User: The target is a histidine phosphatase family protein from Streptomycetaceae.

Target sequence: MASQRQRTLVVVRHAKADWPDVPDLERPLADRGRQDAPQIGNWLVGRRVHPDRVVCSTAQRTRETWKLMGKVFTPRPHTTYDDRLYDATAQSLLYVAQETPDEVGTLVMIGHNPGVAALVSILAGSADGDALDRVREKYATSGVALLQFEGDWRDLNEKGAHLAAFETPRA

Starting minibinder: SDEEIVALGRKYHFPIVVALNAIGEFVNSMSSSESSAEFRAAHREMLRIWDRIDSEVEDIDEALQQ

Backbone model:
Amino acid sequence: MASQRQRTLVVVRHAKADWPDVPDLERPLADRGRQDAPQIGNWLVGRRVHPDRVVCSTAQRTRETWKLMGKVFTPRPHTTYDDRLYDATAQSLLYVAQETPDEVGTLVMIGHNPGVAALVSILAGSADGDALDRVREKYATSGVALLQFEGDWRDLNEKGAHLAAFETPRA
Amino acid sequence: SDEEIVALGRKYHFPIVVALNAIGEFVNSMSSSESSAEFRAAHREMLRIWDRIDSEVEDIDEALQQ
């Protein structure tokens, strides 16, 4: 019996980060980023997107982005912090998405450029409006993309998804 | 002008993202015995430099909207 499930992949670039003199992995959000991050969650709620699973880079700035944006989701989604998303290539991000269990309908991935911008561009076989053009122009901090596809996570591949939306929510 | 700087940043942002990701894919396709620690470190440094420039372009863009 073939899966007929529609899946949603949400790809988030962390909110604006600060530049204190610490190792890169430890860089926190800037004040602007702390104001913007909740708006990512608000935007997803407004589109009726509720995550079943979250995979977040281990970097401090991605952890803080998730903590702030995620406050609006009830029930709280199962969250994994995965260092494969730190400085990840598009292919590494795709591999992580393909590992997603079949019971998951909506996955949120929170990571970094250049990987998240490249991932969205590679997966989009079609797009609503000018969303793909905007992704290719600039995937700014707090940028969030909605990709939709049918089938199993393991079969997600290049040009296999529809880019339904891309926005950069700001406070 | 600052507006011209932001416009150039937007024009070249994605080609640079593509280039950095392609370098990363190349690095990751090599075995650890085939890629030098220096080459991997150089790629990592380019990511850090790009991230810093990208952050500064965002600051300028916000300032121009005030």

All structures and outcomes here are computed predictions, with no experimental check.

The first variant is Phe14→Glu, in the binder's first helix, where the phenylalanine rests against the target's Ser121 and Arg136. What is the consequence for binding?

Expert: Reduced binding is predicted. Glu14 finds no stable partner, and the binder shifts: its His13 leaves target Lys138, and its Val17 and Leu20 leave target Pro114. A few contacts form elsewhere, but a carboxylate seems a poor substitute for the ring's packing. The starting design remains the current lead.

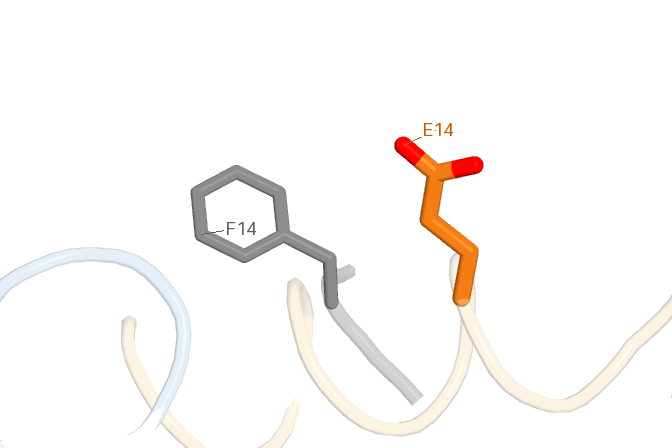
Phe14→Glu, with the old binder laid onto the new pose; the old side chain is gray, the new one orange, and target residues, in close-ups that include them, blue. Only one of the repeated predictions is pictured each time, with dashes for its possible hydrogen bonds; the text goes by what most predictions agree on, which may be fewer bonds.

User: Arg52, in the binder's second helix, lies against target Trp19. Is the effect of Arg52→Ser on affinity positive, negative or null?

Expert: Strongly negative, by prediction. Ser52 still touches that tryptophan, but the binder moves, and its His13 and Phe14 lose their packing. The long arginine side chain may cover the indole ring in a way that steadies the whole pose.

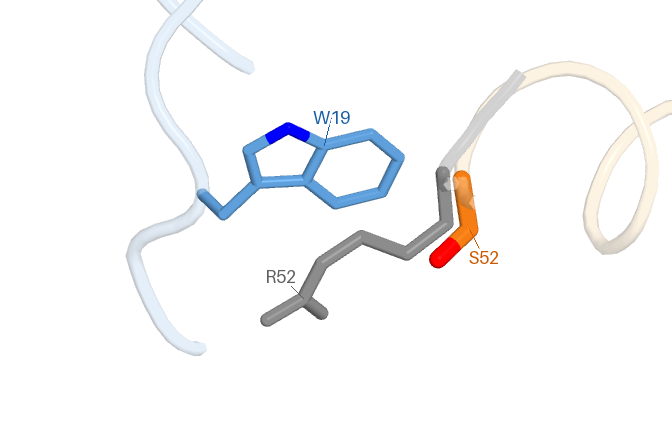
Arg52→Ser beside target Trp19.

User: Binder Arg10, in the first helix, only grazes the target's Glu137 and Lys138. With Arg10→Asn, would the binder hold on more firmly?

Expert: No, it is predicted to hold far less firmly. Asn10 makes no lasting contact, and the pose slips, again dislodging binder His13 and Phe14. The faint original contacts hardly explain so large a loss, though a long, positive side chain near target Glu137 may help orient the helix.

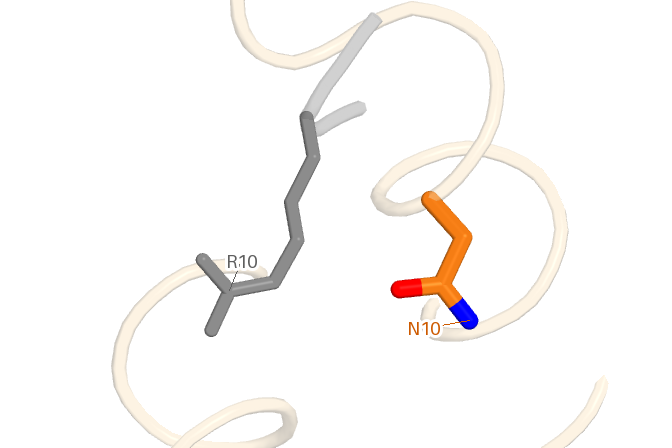
Arg10→Asn, with the old binder overlaid on the new pose.

User: Would Phe14→Gln, replacing the ring against target Ser121 and Arg136 with a neutral amide, make the binder better?

Expert: Probably not; it looks far worse in the prediction. Gln14 has no steady partner, and binder His13, Val17 and Leu20 lose their packing as the pose shifts. Since glutamine is uncharged, the trouble with glutamate here is probably more than its charge.

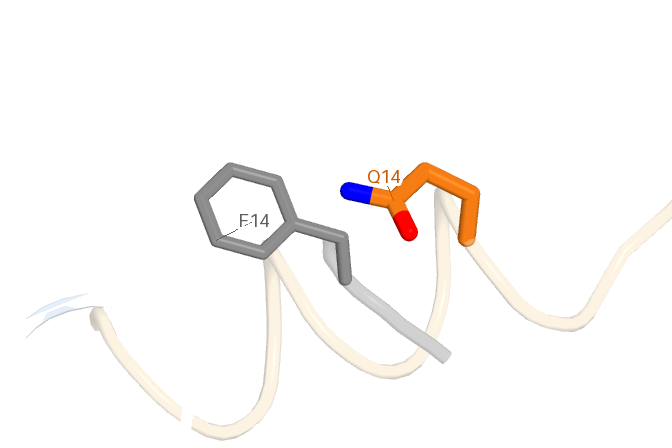
Phe14→Gln, with the old binder superimposed on the new pose.

User: Judge Phe14→Tyr, which adds a hydroxyl to that same ring beside target Ser121 and Arg136. Does binding drop, climb or hold steady?

Expert: Predicted binding drops sharply. Tyr14 merely brushes target Glu137, and the same three binder residues lose their packing in a shifted pose. An aromatic ring alone is apparently not enough. The site may lack room for the hydroxyl or disfavor burying a polar group, and the latter would fit all three replacements.

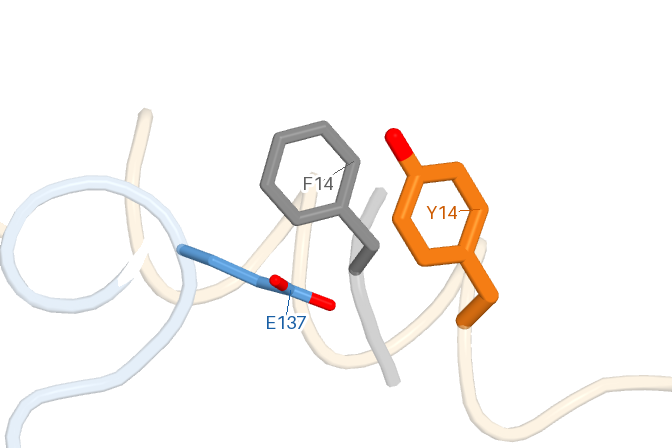
Phe14→Tyr near target Glu137, with the old binder laid onto the new pose.

User: Asp54, in the binder's second helix, forms salt bridges with target Arg13 and Lys138. What would you expect Asp54→Ile to do to binding strength, if anything?

Expert: I would expect it to weaken greatly. The binder can no longer be placed with confidence, so there are no new contacts to describe. Isoleucine cannot pair with either positive side chain, which suggests that those salt bridges anchor the helix.

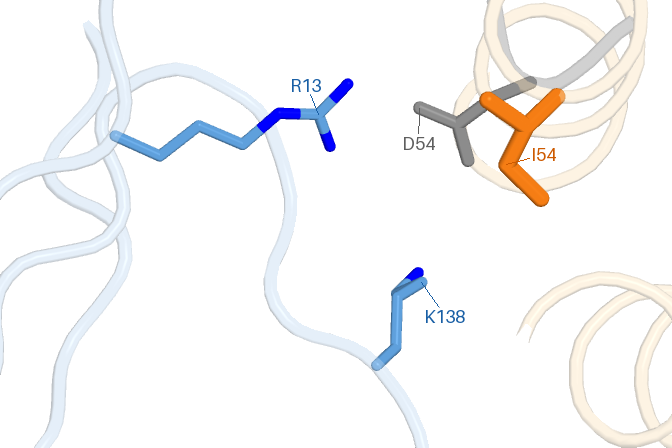
Asp54→Ile with target Arg13 and Lys138.

User: Next come Asp51→Glu and Val57→Leu together, both in the second helix. Binder Asp51 pairs with target Arg13 and Arg27, touches Trp19 and sits near the like-charged Asp24, while binder Val57 grazes target Lys138. How would you summarise the effect?

Expert: Greatly reduced binding is predicted. Glu51 keeps the target's Arg27, Trp19 and Asp24 as neighbors, but trades Arg13 for Arg61 and hydrogen-bonds to target His14. Leu57 still only grazes the lysine. The pose shifts, and binder His13 and Phe14 lose their packing. Glutamate's extra length may upset the charge pairing, but the two changes cannot be separated.

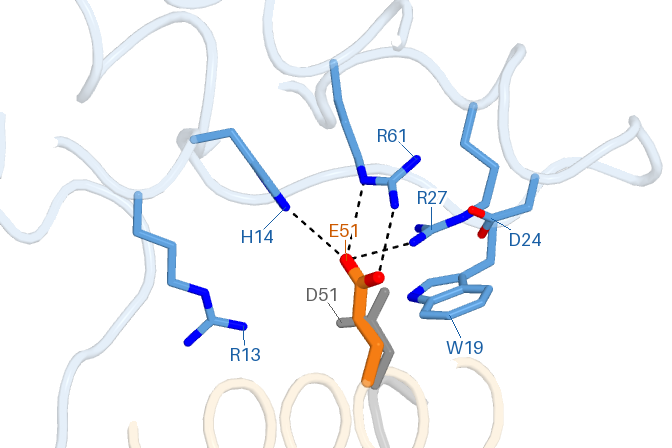
Asp51→Glu among target Arg13, His14, Trp19, Asp24, Arg27 and Arg61.

User: Glu58, in the binder's second helix, makes salt bridges with target Arg13 and Arg170 and hydrogen bonds with Thr141. Is the effect of Glu58→Lys positive, negative or null?

Expert: Positive for predicted affinity, and this variant becomes the current lead. The local contacts do not explain it, since Lys58 gives up those bonds and sits near the positive Arg170. Elsewhere, binder Ser55 loses a backbone hydrogen bond to target Lys16, but binder Arg10 gains a salt bridge with target Glu137. Binder His13 also settles against that glutamate and bonds to the backbone of target Tyr139. Releasing the second helix here may let the first sit better.

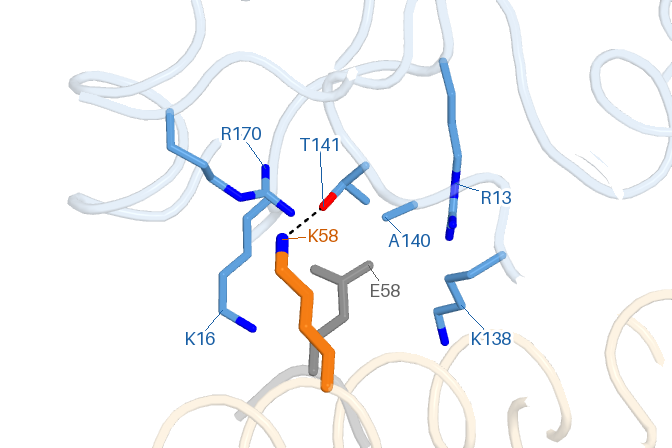
Glu58→Lys with target Arg13, Lys16, Lys138, Ala140, Thr141 and Arg170.

User: Keeping Lys58, the next variant adds His13→Asn and Glu62→Asp. Binder His13 touches target Glu137 and Lys138 and bonds to the Tyr139 backbone, while Glu62, late in the binder's second helix, pairs with target Arg32. Would these changes make the binder better?

Expert: Probably, yes. Predicted binding improves, and both changes join Lys58 in the current lead. Asn13 hydrogen-bonds to the backbone of target Arg136 and Glu137, Asp62 has no stable contact, and binder Lys58 now lies against target Lys138 and Ala140. A small amide plausibly suits that stretch of backbone, though neither change is tested alone.

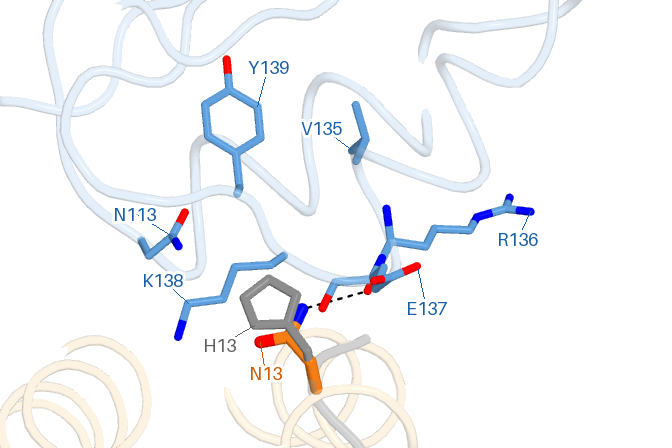
His13→Asn with target Asn113 and Val135 through Tyr139.

User: Now take Phe14→Glu with Val27→Ile. Binder Phe14 still rests on target Ser121 and Arg136, and Val27, further along the binder's first helix, has no steady target contact. Does binding drop, climb or hold?

Expert: It drops steeply in the prediction. Neither new side chain engages the target, and the binder adopts a different pose. Losing the ring is the likelier cause, given the earlier replacements, while the effect of Ile27 alone is unknown.

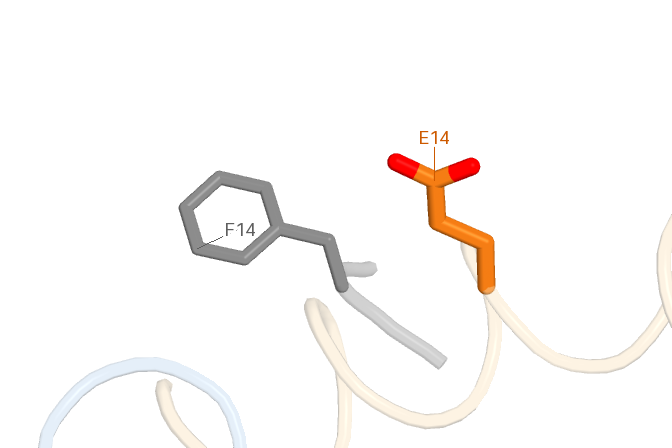
Phe14→Glu, with the old binder placed over the new pose.

User: What would you expect from Phe14→Glu with Ala42→Arg? The ring contacts target Ser121 and Arg136, whereas Ala42, in the binder's second helix, has no regular partner on the target.

Expert: Much weaker binding is expected. The binder again sits differently, with neither Glu14 nor Arg42 holding the target. The arginine restores the binder's net charge, but that apparently cannot replace the lost packing.

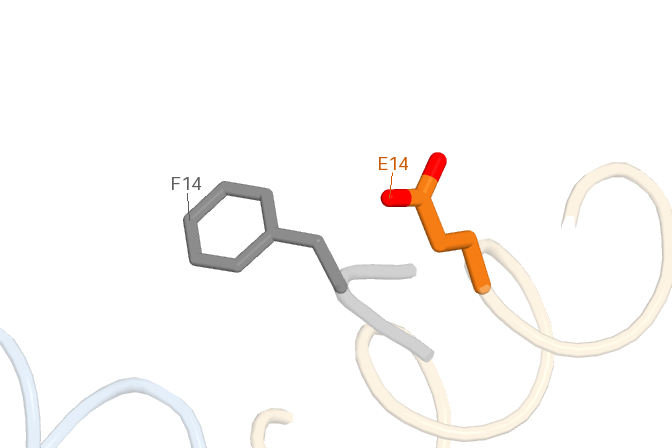
Phe14→Glu in the variant that also carries Ala42→Arg, with the old binder laid onto the new pose.

User: Binder Lys58 lies against target Lys138 and Ala140, close to Arg170. Would Lys58→Glu, restoring the starting residue, give a firmer hold?

Expert: No, the modelled hold is far less firm. Glu58 recovers its bonds to target Thr141 and Arg170, and binder Ser55 bonds to target Lys16, but binder Asn13 loses its grip on target Arg136 and Glu137. This supports the idea that attractive contacts at position 58 come at the first helix's expense.

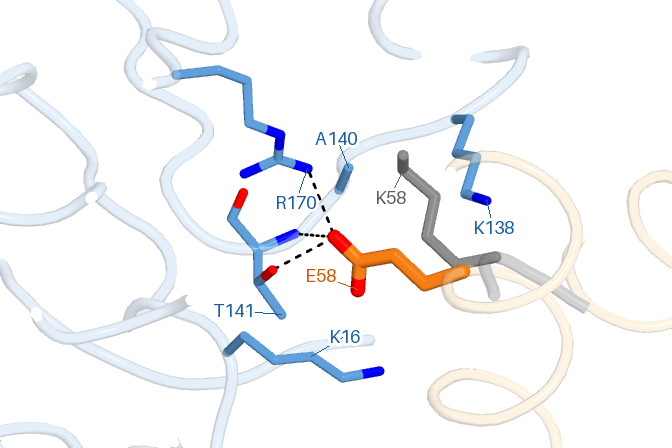
Lys58→Glu with target Lys16, Lys138, Ala140, Thr141 and Arg170.

User: Arg44, in the binder's second helix, makes only glancing contact with target Asp87. Would Arg44→Gln make the binder better?

Expert: Probably not; predicted binding looks about the same. Gln44 touches the aspartate just as lightly, suggesting that a charge here contributes little. The current lead keeps Arg44.

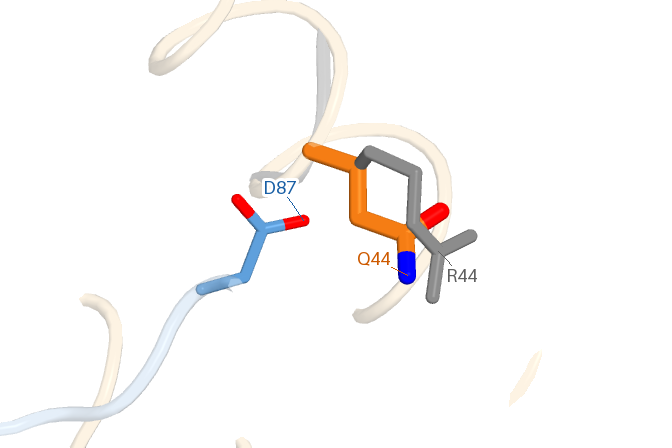
Arg44→Gln beside target Asp87.

User: Summarise the effect of Gly9→Ser with Phe14→Glu. In the binder's first helix, Gly9 has no lasting target contact, while Phe14 leans on target Ser121 and Arg136.

Expert: Computed binding is greatly reduced. Neither Ser9 nor Glu14 finds a steady partner, and the pose is different. Serine generally suits a helix better than glycine, but any such benefit seems too small to offset the missing ring.

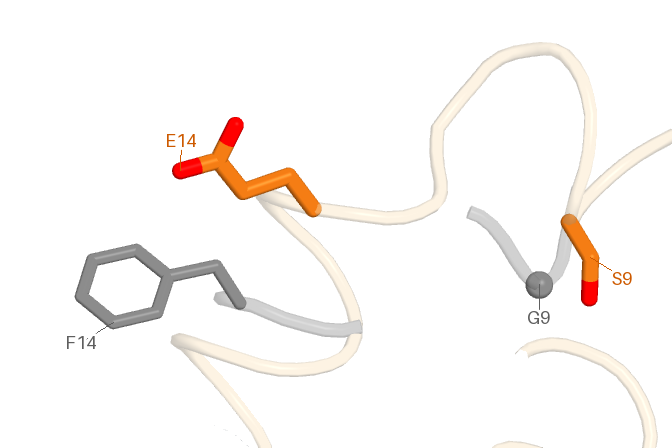
Phe14→Glu and Gly9→Ser, with the old binder overlaid on the new pose.

User: And Phe14→Glu alone in the current lead, replacing the side chain that meets target Ser121 and Arg136: positive, negative or null?

Expert: The predicted effect is strongly negative. Glu14 makes no stable contact, and the binder takes a different pose. This change is therefore enough to produce a large loss without the accompanying changes at binder positions 9, 27 or 42.

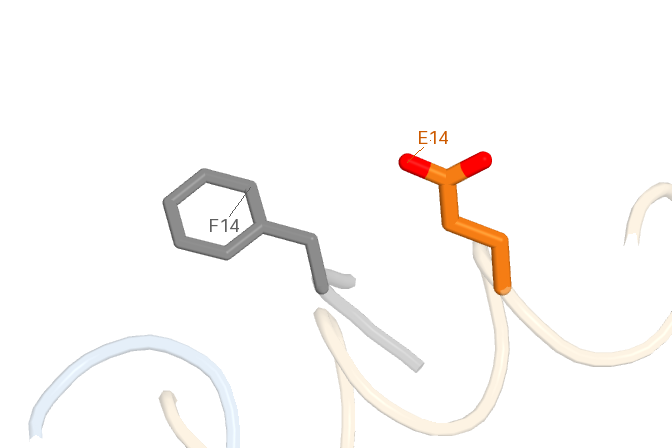
Phe14→Glu alone, with the old binder superimposed on the new pose.

User: Binder Phe14 touches target Ser121 and Arg136, and binder Lys58 touches target Lys138 and Ala140. Would Phe14→Glu and Lys58→Glu together hold the target more firmly?

Expert: No, far less firmly, according to the prediction. Glu58 bonds to target Thr141 and Arg170, but Glu14 is left without a partner. The binder shifts so that its Asn21 takes over from its Asn13 on the backbone of target Arg136 and Glu137. Each change is unfavorable alone, and both probably unsettle the first helix.

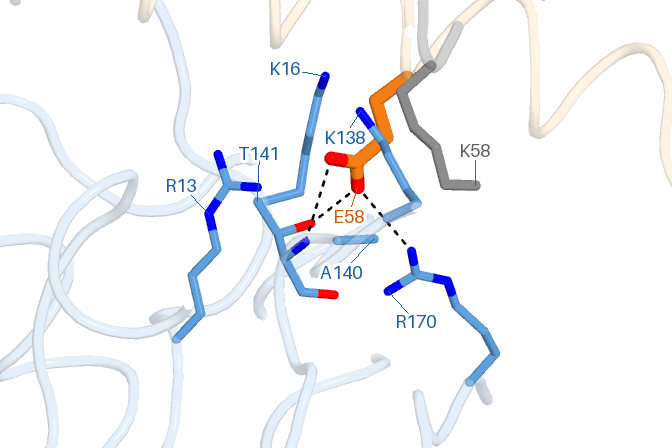
Lys58→Glu among target Arg13, Lys16, Lys138, Ala140, Thr141 and Arg170.

User: Ser55, in the binder's second helix, sits against target Trp19. Judge Ser55→Arg: does binding fall, rise or stay level?

Expert: Predicted binding falls a long way, and no reliable pose emerges. Without one the reason is uncertain, but arginine may be too bulky beside the tryptophan, and it would bring positive charge near target Lys16 and Arg27.

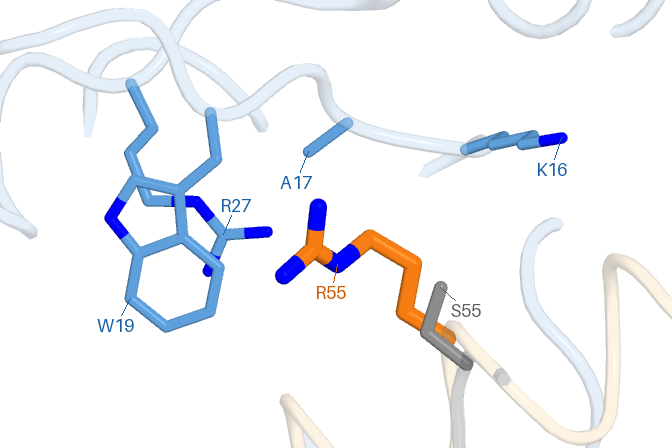
Ser55→Arg with target Lys16, Ala17, Trp19 and Arg27.

User: Binder Asp51 bridges target Arg13 and Arg27, next to Trp19 and Asp24. What would you expect Asp51→Tyr to do?

Expert: I would expect it to weaken binding, so the current lead stands. Tyr51 hydrogen-bonds to target Asp87 and to the backbone of target Asn113, which it also lies against. These contacts probably do not repay the lost salt bridges, as a short acid seems better suited to the two arginines.

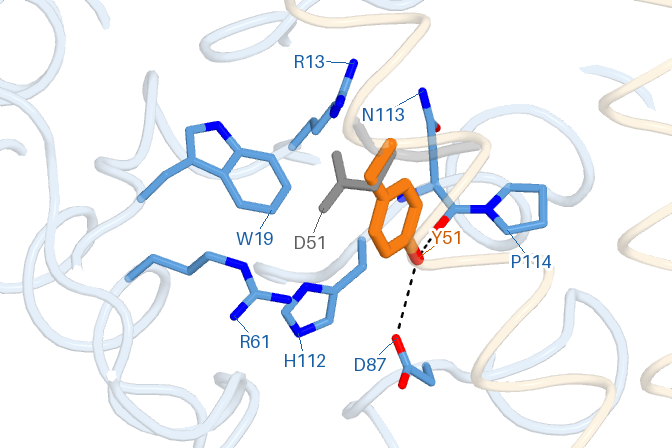
Asp51→Tyr among target Arg13, Trp19, Arg61, Asp87, His112, Asn113 and Pro114.

User: Which design comes out best overall?

Expert: The one carrying His13→Asn, Glu58→Lys and Glu62→Asp. It is predicted to bind far better than the starting design, and its interface is modelled with confidence.

Final sequence: SDEEIVALGRKYNFPIVVALNAIGEFVNSMSSSESSAEFRAAHREMLRIWDRIDSEVKDIDDALQQ

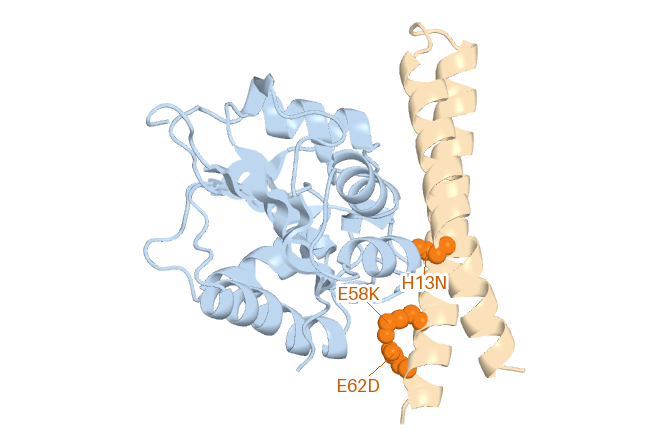
The whole final complex, with the target pale blue, the binder pale orange and the side chains that differ from the start as orange spheres.

User: What does this target want from a binder?

Expert: The predictions favor two helices that stay seated together. On the binder's first helix, they favor phenylalanine at 14 against target Ser121 and Arg136, and arginine at 10 within reach of target Glu137. Asparagine at 13 appears to suit the nearby target backbone, although its gain comes paired with Asp62. Binder Val17 and Leu20 cover target Pro114, while binder Asn21 and Glu25 hydrogen-bond along target Thr89 to Gln91, but no variant tests these four.

On the second helix, the predictions favor aspartates at 51 and 54 facing the target's Arg13, Arg27 and Lys138, with a long arginine at 52 and a small serine at 55 against target Trp19. At 58 they prefer lysine to glutamate, despite the neighboring target Arg170. Also in contact, though untested, are binder Leu47 on target Asp87 and Pro114, binder Arg48 with target Asp24 and Asp87, and binder Asp59 with target Lys16. Position 44 tolerates glutamine.

The predictions argue against polar replacements at binder position 14, even tyrosine, as well as shortening 10 or 52, removing the acid at 51 or 54, and placing arginine at 55. They also disfavor gaining a local salt bridge at the cost of the first helix's contacts around target Arg136 to Lys138.